# Shaping a nanobody for an acidic patch on zinc-containing ferredoxin

An acidic protein surface poses a chemical problem: its carboxylates are well served by water, and a binder that covers them must offer hydrogen bonds or positive charges in exchange. The site on our target, zinc-containing ferredoxin, mixes such groups with exposed hydrophobic side chains. Every structure and binding effect described here comes from computation, with no experimental measurement behind it.

The target sequence: MAIDPQFTENRAQVDTHKGHDVWGPVEEPEKLGVHGTHVAVDFDICLADGACLEDCPVDVFEWVETPDHPESERKADPANETQCIDCMLCVDVCPVDAIDVDAGRA

The starting nanobody: QVQLVESGGGLVQPGGSLRLSCAASGFTFSEYTMNWYRQVPGQGLEWVTSINKYGRIYYADSVKGRFTVSRDNPKSTVSLQMNSLKPEDTGVYYCMAKRYDYEIYKHWGQGTQVTVSS

Co-folded model of the target and the binder:
């Protein structure tokens, strides 16, 4: 299942993490929500593949520990989403379509 | 010891071409994403192009259609063919190797000067 590109309309904003929004529902540890707005990662889809971290030319992503999450125990957090240059590399390389990028959302 | 060495820079007229090369040693080149950045006078570093370990290629909009990146894993080199050069392409061009496996590994070259001027 891919990230919902309409998540800001379909989810409530429930938290802030490292200066970016977290979109619910959040029920730790199994449901962690969508993280970020301009650059968004669905933590309940992310498998910790790492391609987005490696290929991002402006280092938007950092690892965040997510112990006991059923999909993976680390997630690619868009901690530095304000650095994004809209190149779409991360969207393109993610094997599970956990990432969406839309400058209009922020 | 890790080393990246750029070459091929120089002075060229607008509309001209240059080919940059970056020779790598001291790490497993085939496992890294290779990047070109440029430092334009009065501005910060600007990303130019990337080629990942699977051969996928990405370009900044400002160079798309004019620049071509390639890598040669057996020779541990990445190259940048720059065509239709403009004065705004002037800067110091750096290659950078990146791998992200629990830890981030970045290796930078020292740069090669490209000057596009009549």
């Amino acid at each position: 299942m891919a990230i919902d590109p309409q998540f800001t309309e379909n989810r409530a904003q429930v938290d802030t993490h490292k200066g970016h929004d977290v979109w619910g529902p959040v029920e730790e540890p199994e449901k962690l929500g969508v993280h970020g707005t301009h650059v968004a990662v669905d933590f309940d889809i992310c498998l910790a593949d790492g391609a987005c971290l490696e290929d991002c030319p402006v280092d938007v992503f950092e690892w965040v520990e997510t112990p006991d999450h059923p999909e993976s125990e680390r997630k690619a957090d868009p901690a530095n989403e304000t650095q994004c240059i809209d190149c779409m590399l991360c969207v393109d390389v993610c094997p599970v379509d956990a990432i969406d990028v839309d400058a209009g959302r922020a | 010891q890790v080393q990246l060495v750029e070459s091929g820079g120089g002075l060229v007229q607008p509309g001209g071409s240059l080919r940059l090369s970056c020779a790598a040693s001291g790490f497993t080149f085939s496992e890294y994403t290779m990047n070109w950045y440029r430092q334009v006078p009065g501005q910060g570093l600007e990303w130019v192009t990337s080629i990942n370990k699977y051969g996928r290629i990405y370009y900044a909009d400002s160079v798309k259609g004019r620049f071509t990146v390639s890598r040669d894993n057996p020779k541990s080199t990445v190259s940048l063919q720059m065509n239709s050069l403009k004065p705004e392409d002037t800067g110091v061009y750096y290659c950078m190797a990146k791998r992200y496996d629990y830890e981030i590994y970045k290796h930078w070259g020292q740069g090669t000067q490209v000057t596009v001027s009549s």

Residues are numbered sequentially along each chain, with no antibody scheme applied. The nanobody meets the target through its three variable loops, CDR1 to CDR3, and through framework residues Y37 and W47. Each round mutates the best nanobody so far, called the parent, and is judged against it.

## Round 1: Y58E

Y58, in CDR2, lies against target L89 and hydrogen-bonds to target D92. Here we examine glutamate in its place, and predicted binding is diminished. The model finds no reliable pose. Glutamate probably covers the leucine poorly while bringing negative charge close to an aspartate.

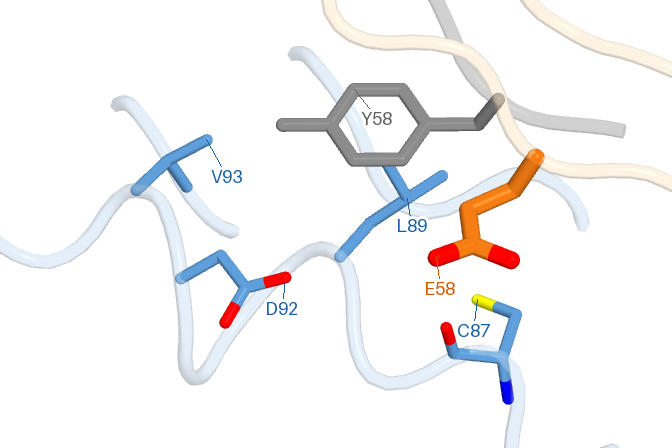
Y58E near target L89, D92 and V93, with the old side chain gray, the new one orange and target residues blue. These views use one predicted model apiece and draw its polar contacts as dashes; the text follows the consensus of the predictions, so the two can differ.

## Round 2: N52W/Y100K

N52, in CDR2, hydrogen-bonds to target D55, while Y100, in CDR3, rests on target L53, E54 and W63. From what the model says, the pair likely diminishes binding greatly. No dependable complex emerges. One mutation crowds in a large ring and the other removes one, so either could be responsible.

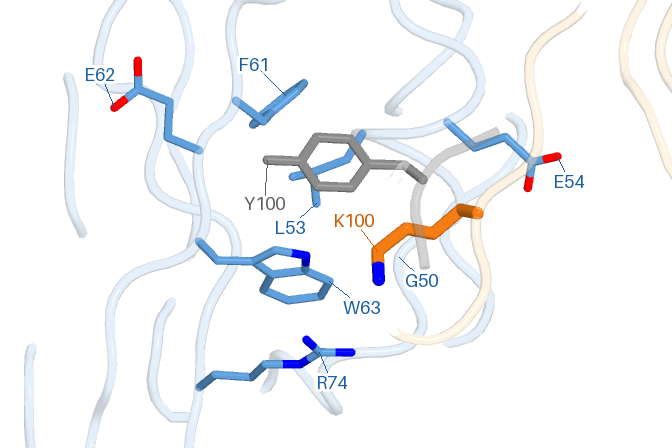
Y100K near target L53, E54 and W63.

## Round 3: N52H

This time N52, the partner of target D55, changes alone. Per the model, binding moves sharply downward, and the nanobody's placement becomes uncertain. Histidine can donate a hydrogen bond too, so the likely trouble is geometry: its ring is bulkier than an amide and presents its donors differently.

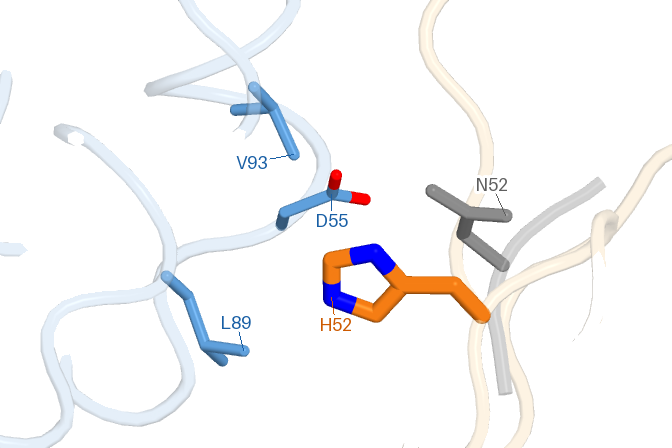
N52H near target D55, L89 and V93.

## Round 4: R56K

R56, in CDR2, forms a salt bridge with target D92. Lysine is tested here, and predicted binding is enhanced. K56 makes the same bridge, so the contacts do not explain the gain, though a smaller charged group may fit more easily. R56K is carried forward.

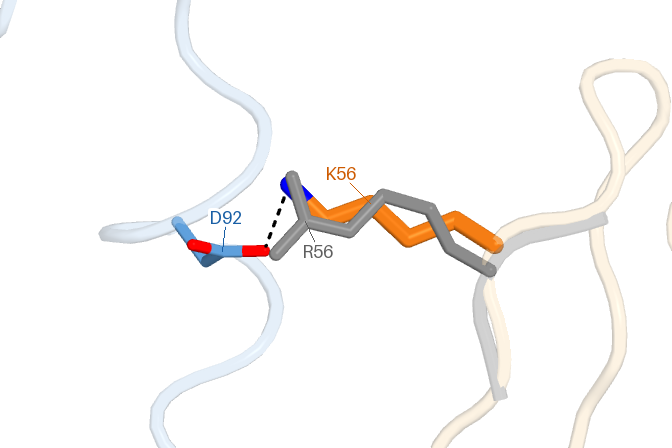
R56K beside target D92.

## Round 5: K106L

K106, in CDR3, pairs its charge with target D59. The model suggests that leucine greatly weakens binding, and it offers no trustworthy pose. Leucine cannot form a salt bridge, and it may shield the aspartate from water while giving nothing back.

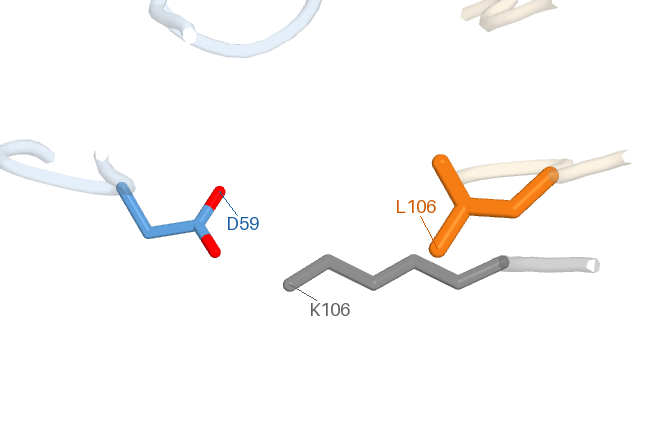
K106L beside target D59.

## Round 6: K98R/Y100H

K98, in CDR3, hydrogen-bonds to the target backbone at L53 and C56, lies along E54 and forms a salt bridge with D59. Y100 covers target L53, E54 and W63 and makes a backbone hydrogen bond to E54. Predicted binding moves far below the parent's, with no settled pose. Arginine may not fit where lysine's compact tip does, or histidine may cover too little; this round cannot separate the two.

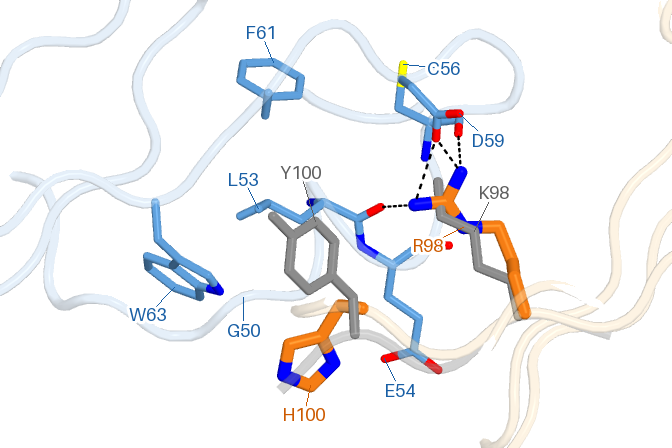
K98R/Y100H near target L53, E54, C56, D59 and W63.

## Round 7: T33H

T33, in CDR1, hydrogen-bonds to target D55. Here histidine is examined, and computed binding is severely diminished. The model cannot place the variant with confidence. A short hydroxyl-bearing side chain suits a close approach to a carboxylate, and a ring probably needs more room.

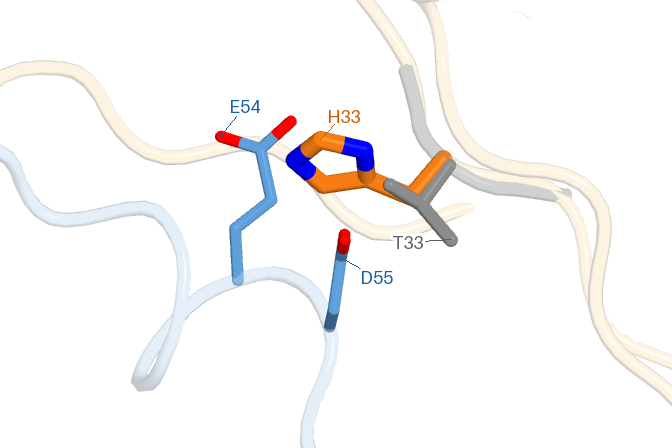
T33H, laid onto the parent's pose, near target E54 and D55.

## Round 8: K98R/D101T

K98 ties together target L53, E54, C56 and D59. D101, also in CDR3, has a backbone hydrogen bond to target W63 and a salt bridge with R74. By the model's account, the pair likely costs a great deal of binding, and no convincing pose remains. K98R has now appeared in two poor variants, but never alone, and losing D101's charge could also explain this one.

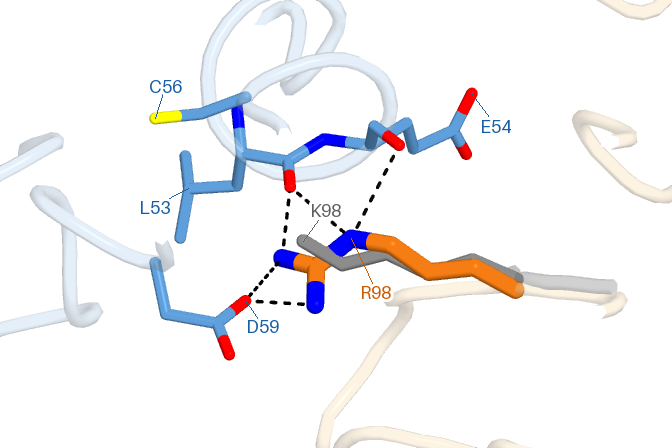
K98R near target L53, E54, C56 and D59.

## Round 9: Y58L

In the current parent, Y58 touches target L89, D92 and V93 and hydrogen-bonds to D92. With leucine, modelled binding moves steeply downward and the pose is unresolved. Hydrophobicity alone seems insufficient, perhaps because leucine has neither a flat face nor a donor for the aspartate.

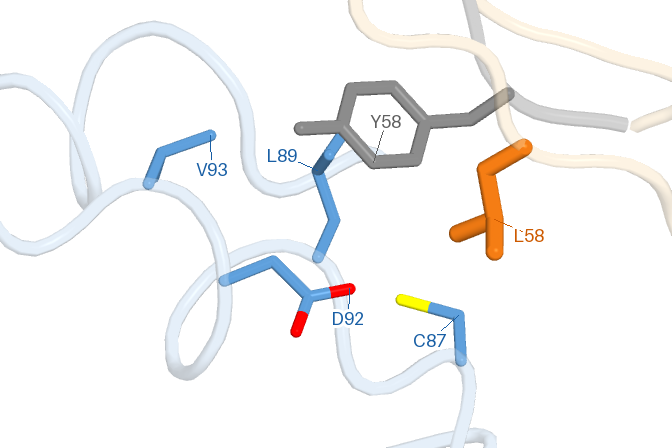
Y58L near target L89, D92 and V93.

## Round 10: Y100K

Y100, which covers target L53, E54 and W63, now becomes lysine with no accompanying mutation. Predicted binding is greatly diminished. K100 hydrogen-bonds to the target backbone at D49 and touches G50 and E54, but leaves L53 and W63; binder Y58 also loses target V93. Even on an acidic surface, positive charge appears a poor trade for aromatic packing.

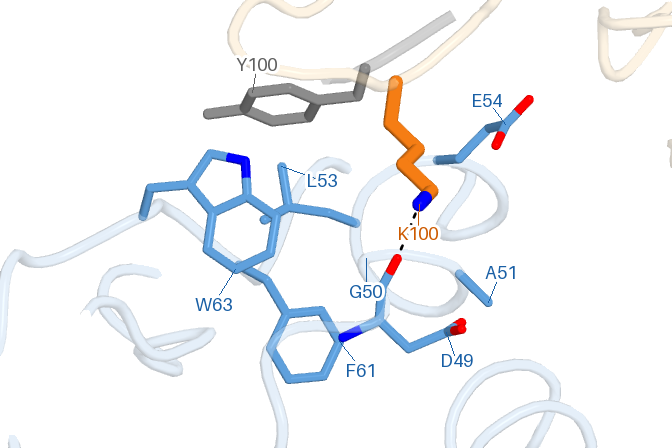
Y100K near target D49, G50, L53, E54 and W63.

## Round 11: E31T

E31, in CDR1, only grazes target E54. From what the model says, threonine likely enhances binding. T31 is just as peripheral, so no new contact accounts for this. Removing a negative charge near an acidic surface may ease repulsion, which acts at a distance. E31T joins R56K in the parent.

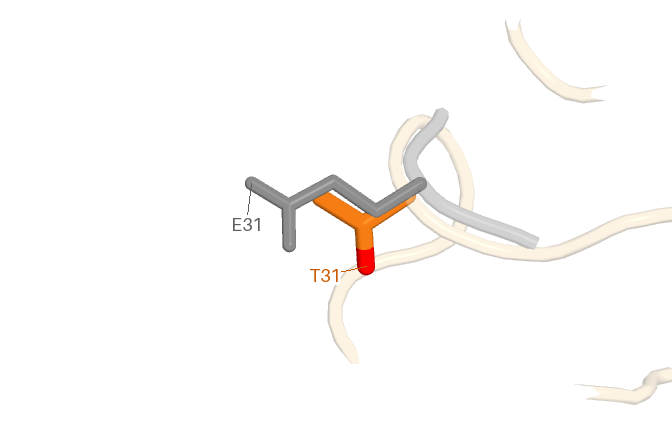
E31T, with no target residue close enough to be drawn.

## Round 12: Y58H

Y58 spans target L89, D92 and V93. Per the model, histidine moves binding neither up nor down to any clear degree. H58 gives up V93 but still touches L89 and hydrogen-bonds to D92, against which binder K56 now also packs. A ring bearing a donor seems to be what tyrosine and histidine usefully share. The parent stays unchanged.

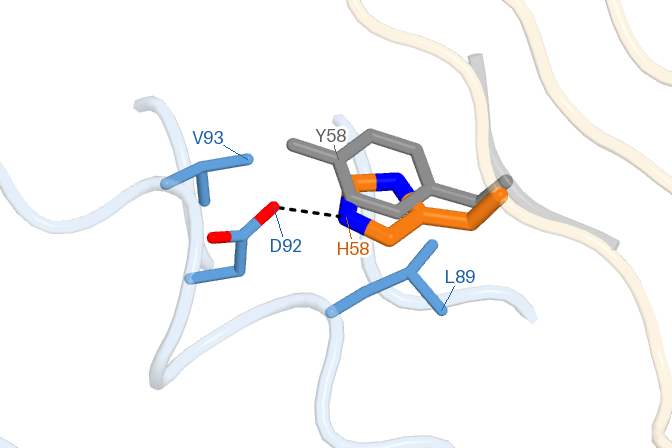
Y58H near target L89, D92 and V93.

## Round 13: Y58H/Y100F

Here Y58, over target L89, D92 and V93, changes together with Y100, over target L53, E54 and W63. Predicted binding is strongly diminished. Yet H58 and K56 behave as in round 12, and F100 keeps tyrosine's partners, so the contacts reveal little. Since Y58H alone was about neutral, suspicion falls on Y100F or on the combination.

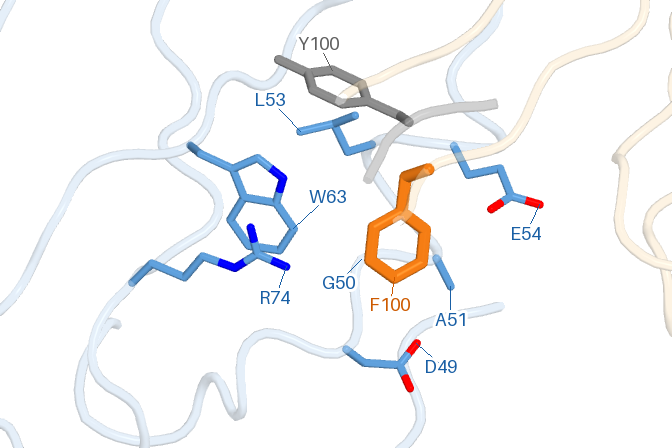
Y100F near target L53, E54 and W63.

## Round 14: Y100F

This round removes only the hydroxyl of Y100, whose ring sits on target L53, E54 and W63. The model indicates that this likely diminishes binding, though less than the preceding pair did. F100 keeps E54 and W63 but trades L53 for G50. Elsewhere, binder D101 loses its backbone bond to target W63 and Y58 loses V93, while K56 gains packing on D92. The hydroxyl may help seat the loop, although it has no identified bonding partner.

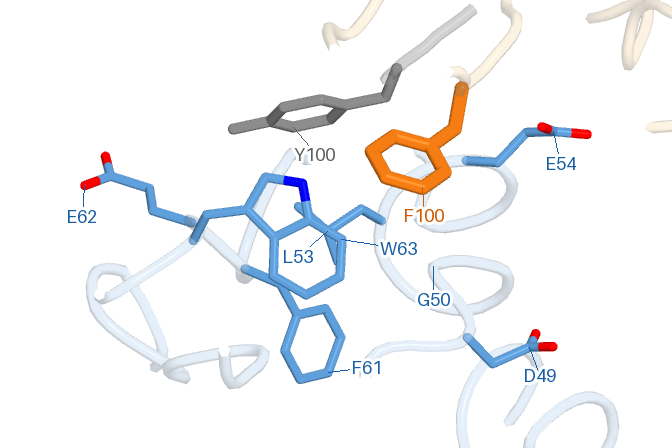
Y100F near target G50, L53, E54 and W63.

## Round 15: Y58S

Y58 supplies a ring to target L89 and V93 and a hydroxyl to D92. With serine, computed binding moves far downward, and no firm pose is found. Serine keeps a hydroxyl but is probably too short to deliver it or to cover the leucine.

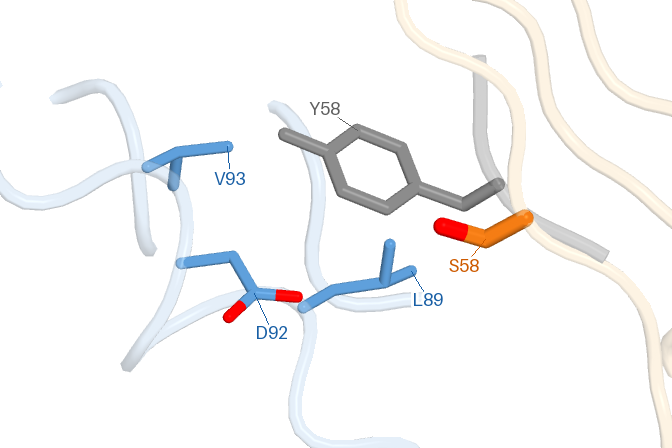
Y58S near target L89, D92 and V93.

## Round 16: T33R/I104N

T33 now hydrogen-bonds to target E54 as well as D55, while I104, in CDR3, merely brushes target D59. We examine both mutations together, and predicted binding is heavily diminished, leaving the pose in doubt. Crowding by arginine would echo T33H, despite its complementary charge, but I104N may contribute too.

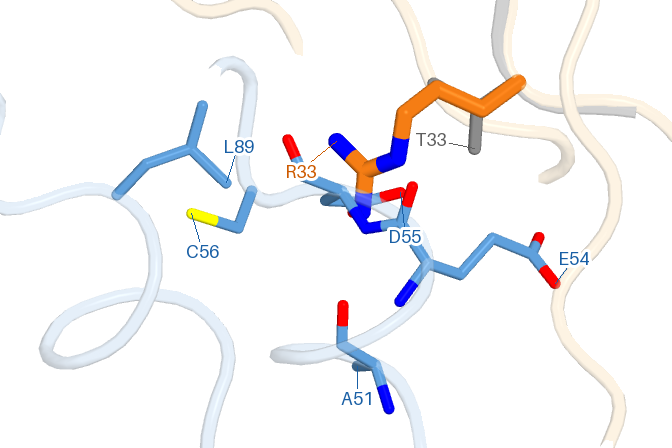
T33R, laid onto the parent's pose, near target E54 and D55.

## Round 17: Y58H/I104L

Y58 contacts target L89, D92 and V93, and I104 sits at the fringe near target D59. According to the model, the pair likely enhances binding. H58 retains L89 and the hydrogen bond to D92, and L104 makes no lasting target contact. Binder K56 picks up target V93, while W47 loses target I85.

Because Y58H alone changed little, I104L appears to matter, either by itself or together with histidine. The contacts do not show how, though it might alter the shape of CDR3. Both mutations are carried forward.

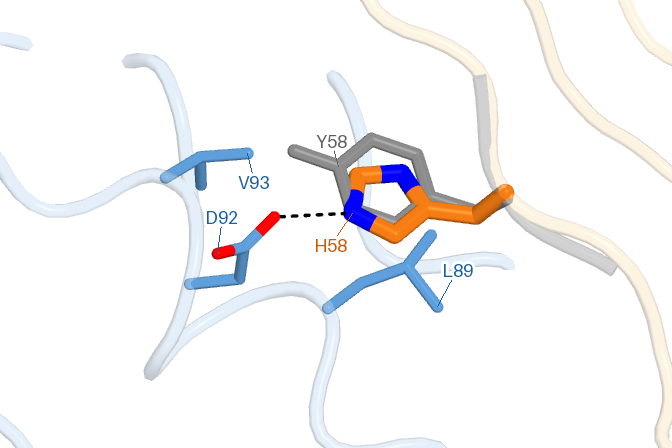
Y58H near target L89, D92 and V93.

## Round 18: T33H

Histidine again replaces T33, the partner of target E54 and D55, now in the updated parent. Modelled binding moves sharply downward, without a credible pose. The mutations gained since round 7 apparently make no more room for a ring here.

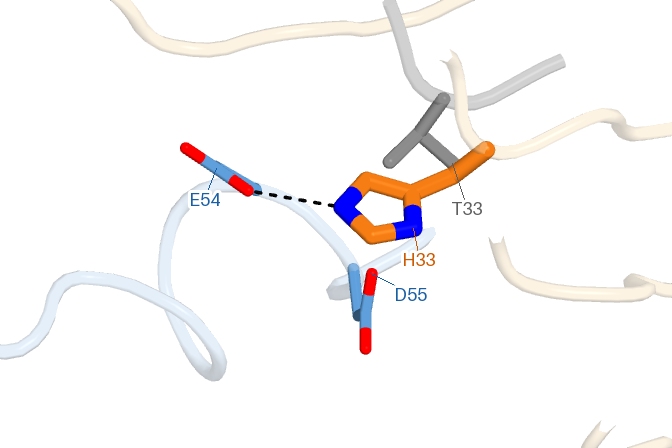
T33H near target E54 and D55.

## The final design: E31T/R56K/Y58H/I104L

The best design is the one from round 17. It is predicted to bind far better than the starting nanobody, and its modelled interface is confident.

Its sequence: QVQLVESGGGLVQPGGSLRLSCAASGFTFSTYTMNWYRQVPGQGLEWVTSINKYGKIHYADSVKGRFTVSRDNPKSTVSLQMNSLKPEDTGVYYCMAKRYDYELYKHWGQGTQVTVSS

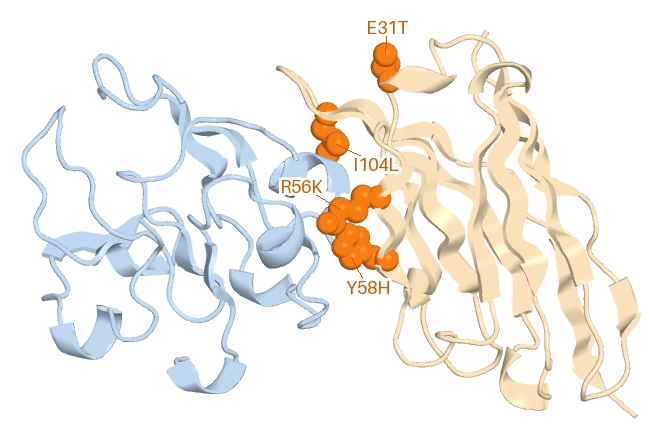
The final complex, with the target pale blue, the binder pale orange and the side chains that differ from the start shown as orange spheres.

## What this target wants from a binder

The predictions favor compact hydrogen-bond donors against the target's E54 and D55, supplied by binder T33 and N52. They favor lysines at 56 for target D92 and at 106 for target D59. K98 reaches D59 as well, along with the target backbone, though it was never mutated alone.

Where the target exposes hydrophobic surface, the predictions favor rings with a polar group: tyrosine at binder position 100 over target L53 and W63, and tyrosine or histidine at 58 between target L89 and D92. Binder Y37 bonds to the backbone of target P57, W47 covers P57, C87 and L89, and Y102 lies on R74, but none was varied. D101 adds backbone bonds to target W63 and R74. At the binder's rim, threonine is preferred to glutamate at 31, and leucine at 104 does well alongside H58.

The computed results argue against bulk at binder positions 33 and 52, loss of the charge at 106, non-aromatic residues at 58, and even a conservative replacement of Y100. Positive charge appears useful where it reaches a carboxylate without displacing the packing around it.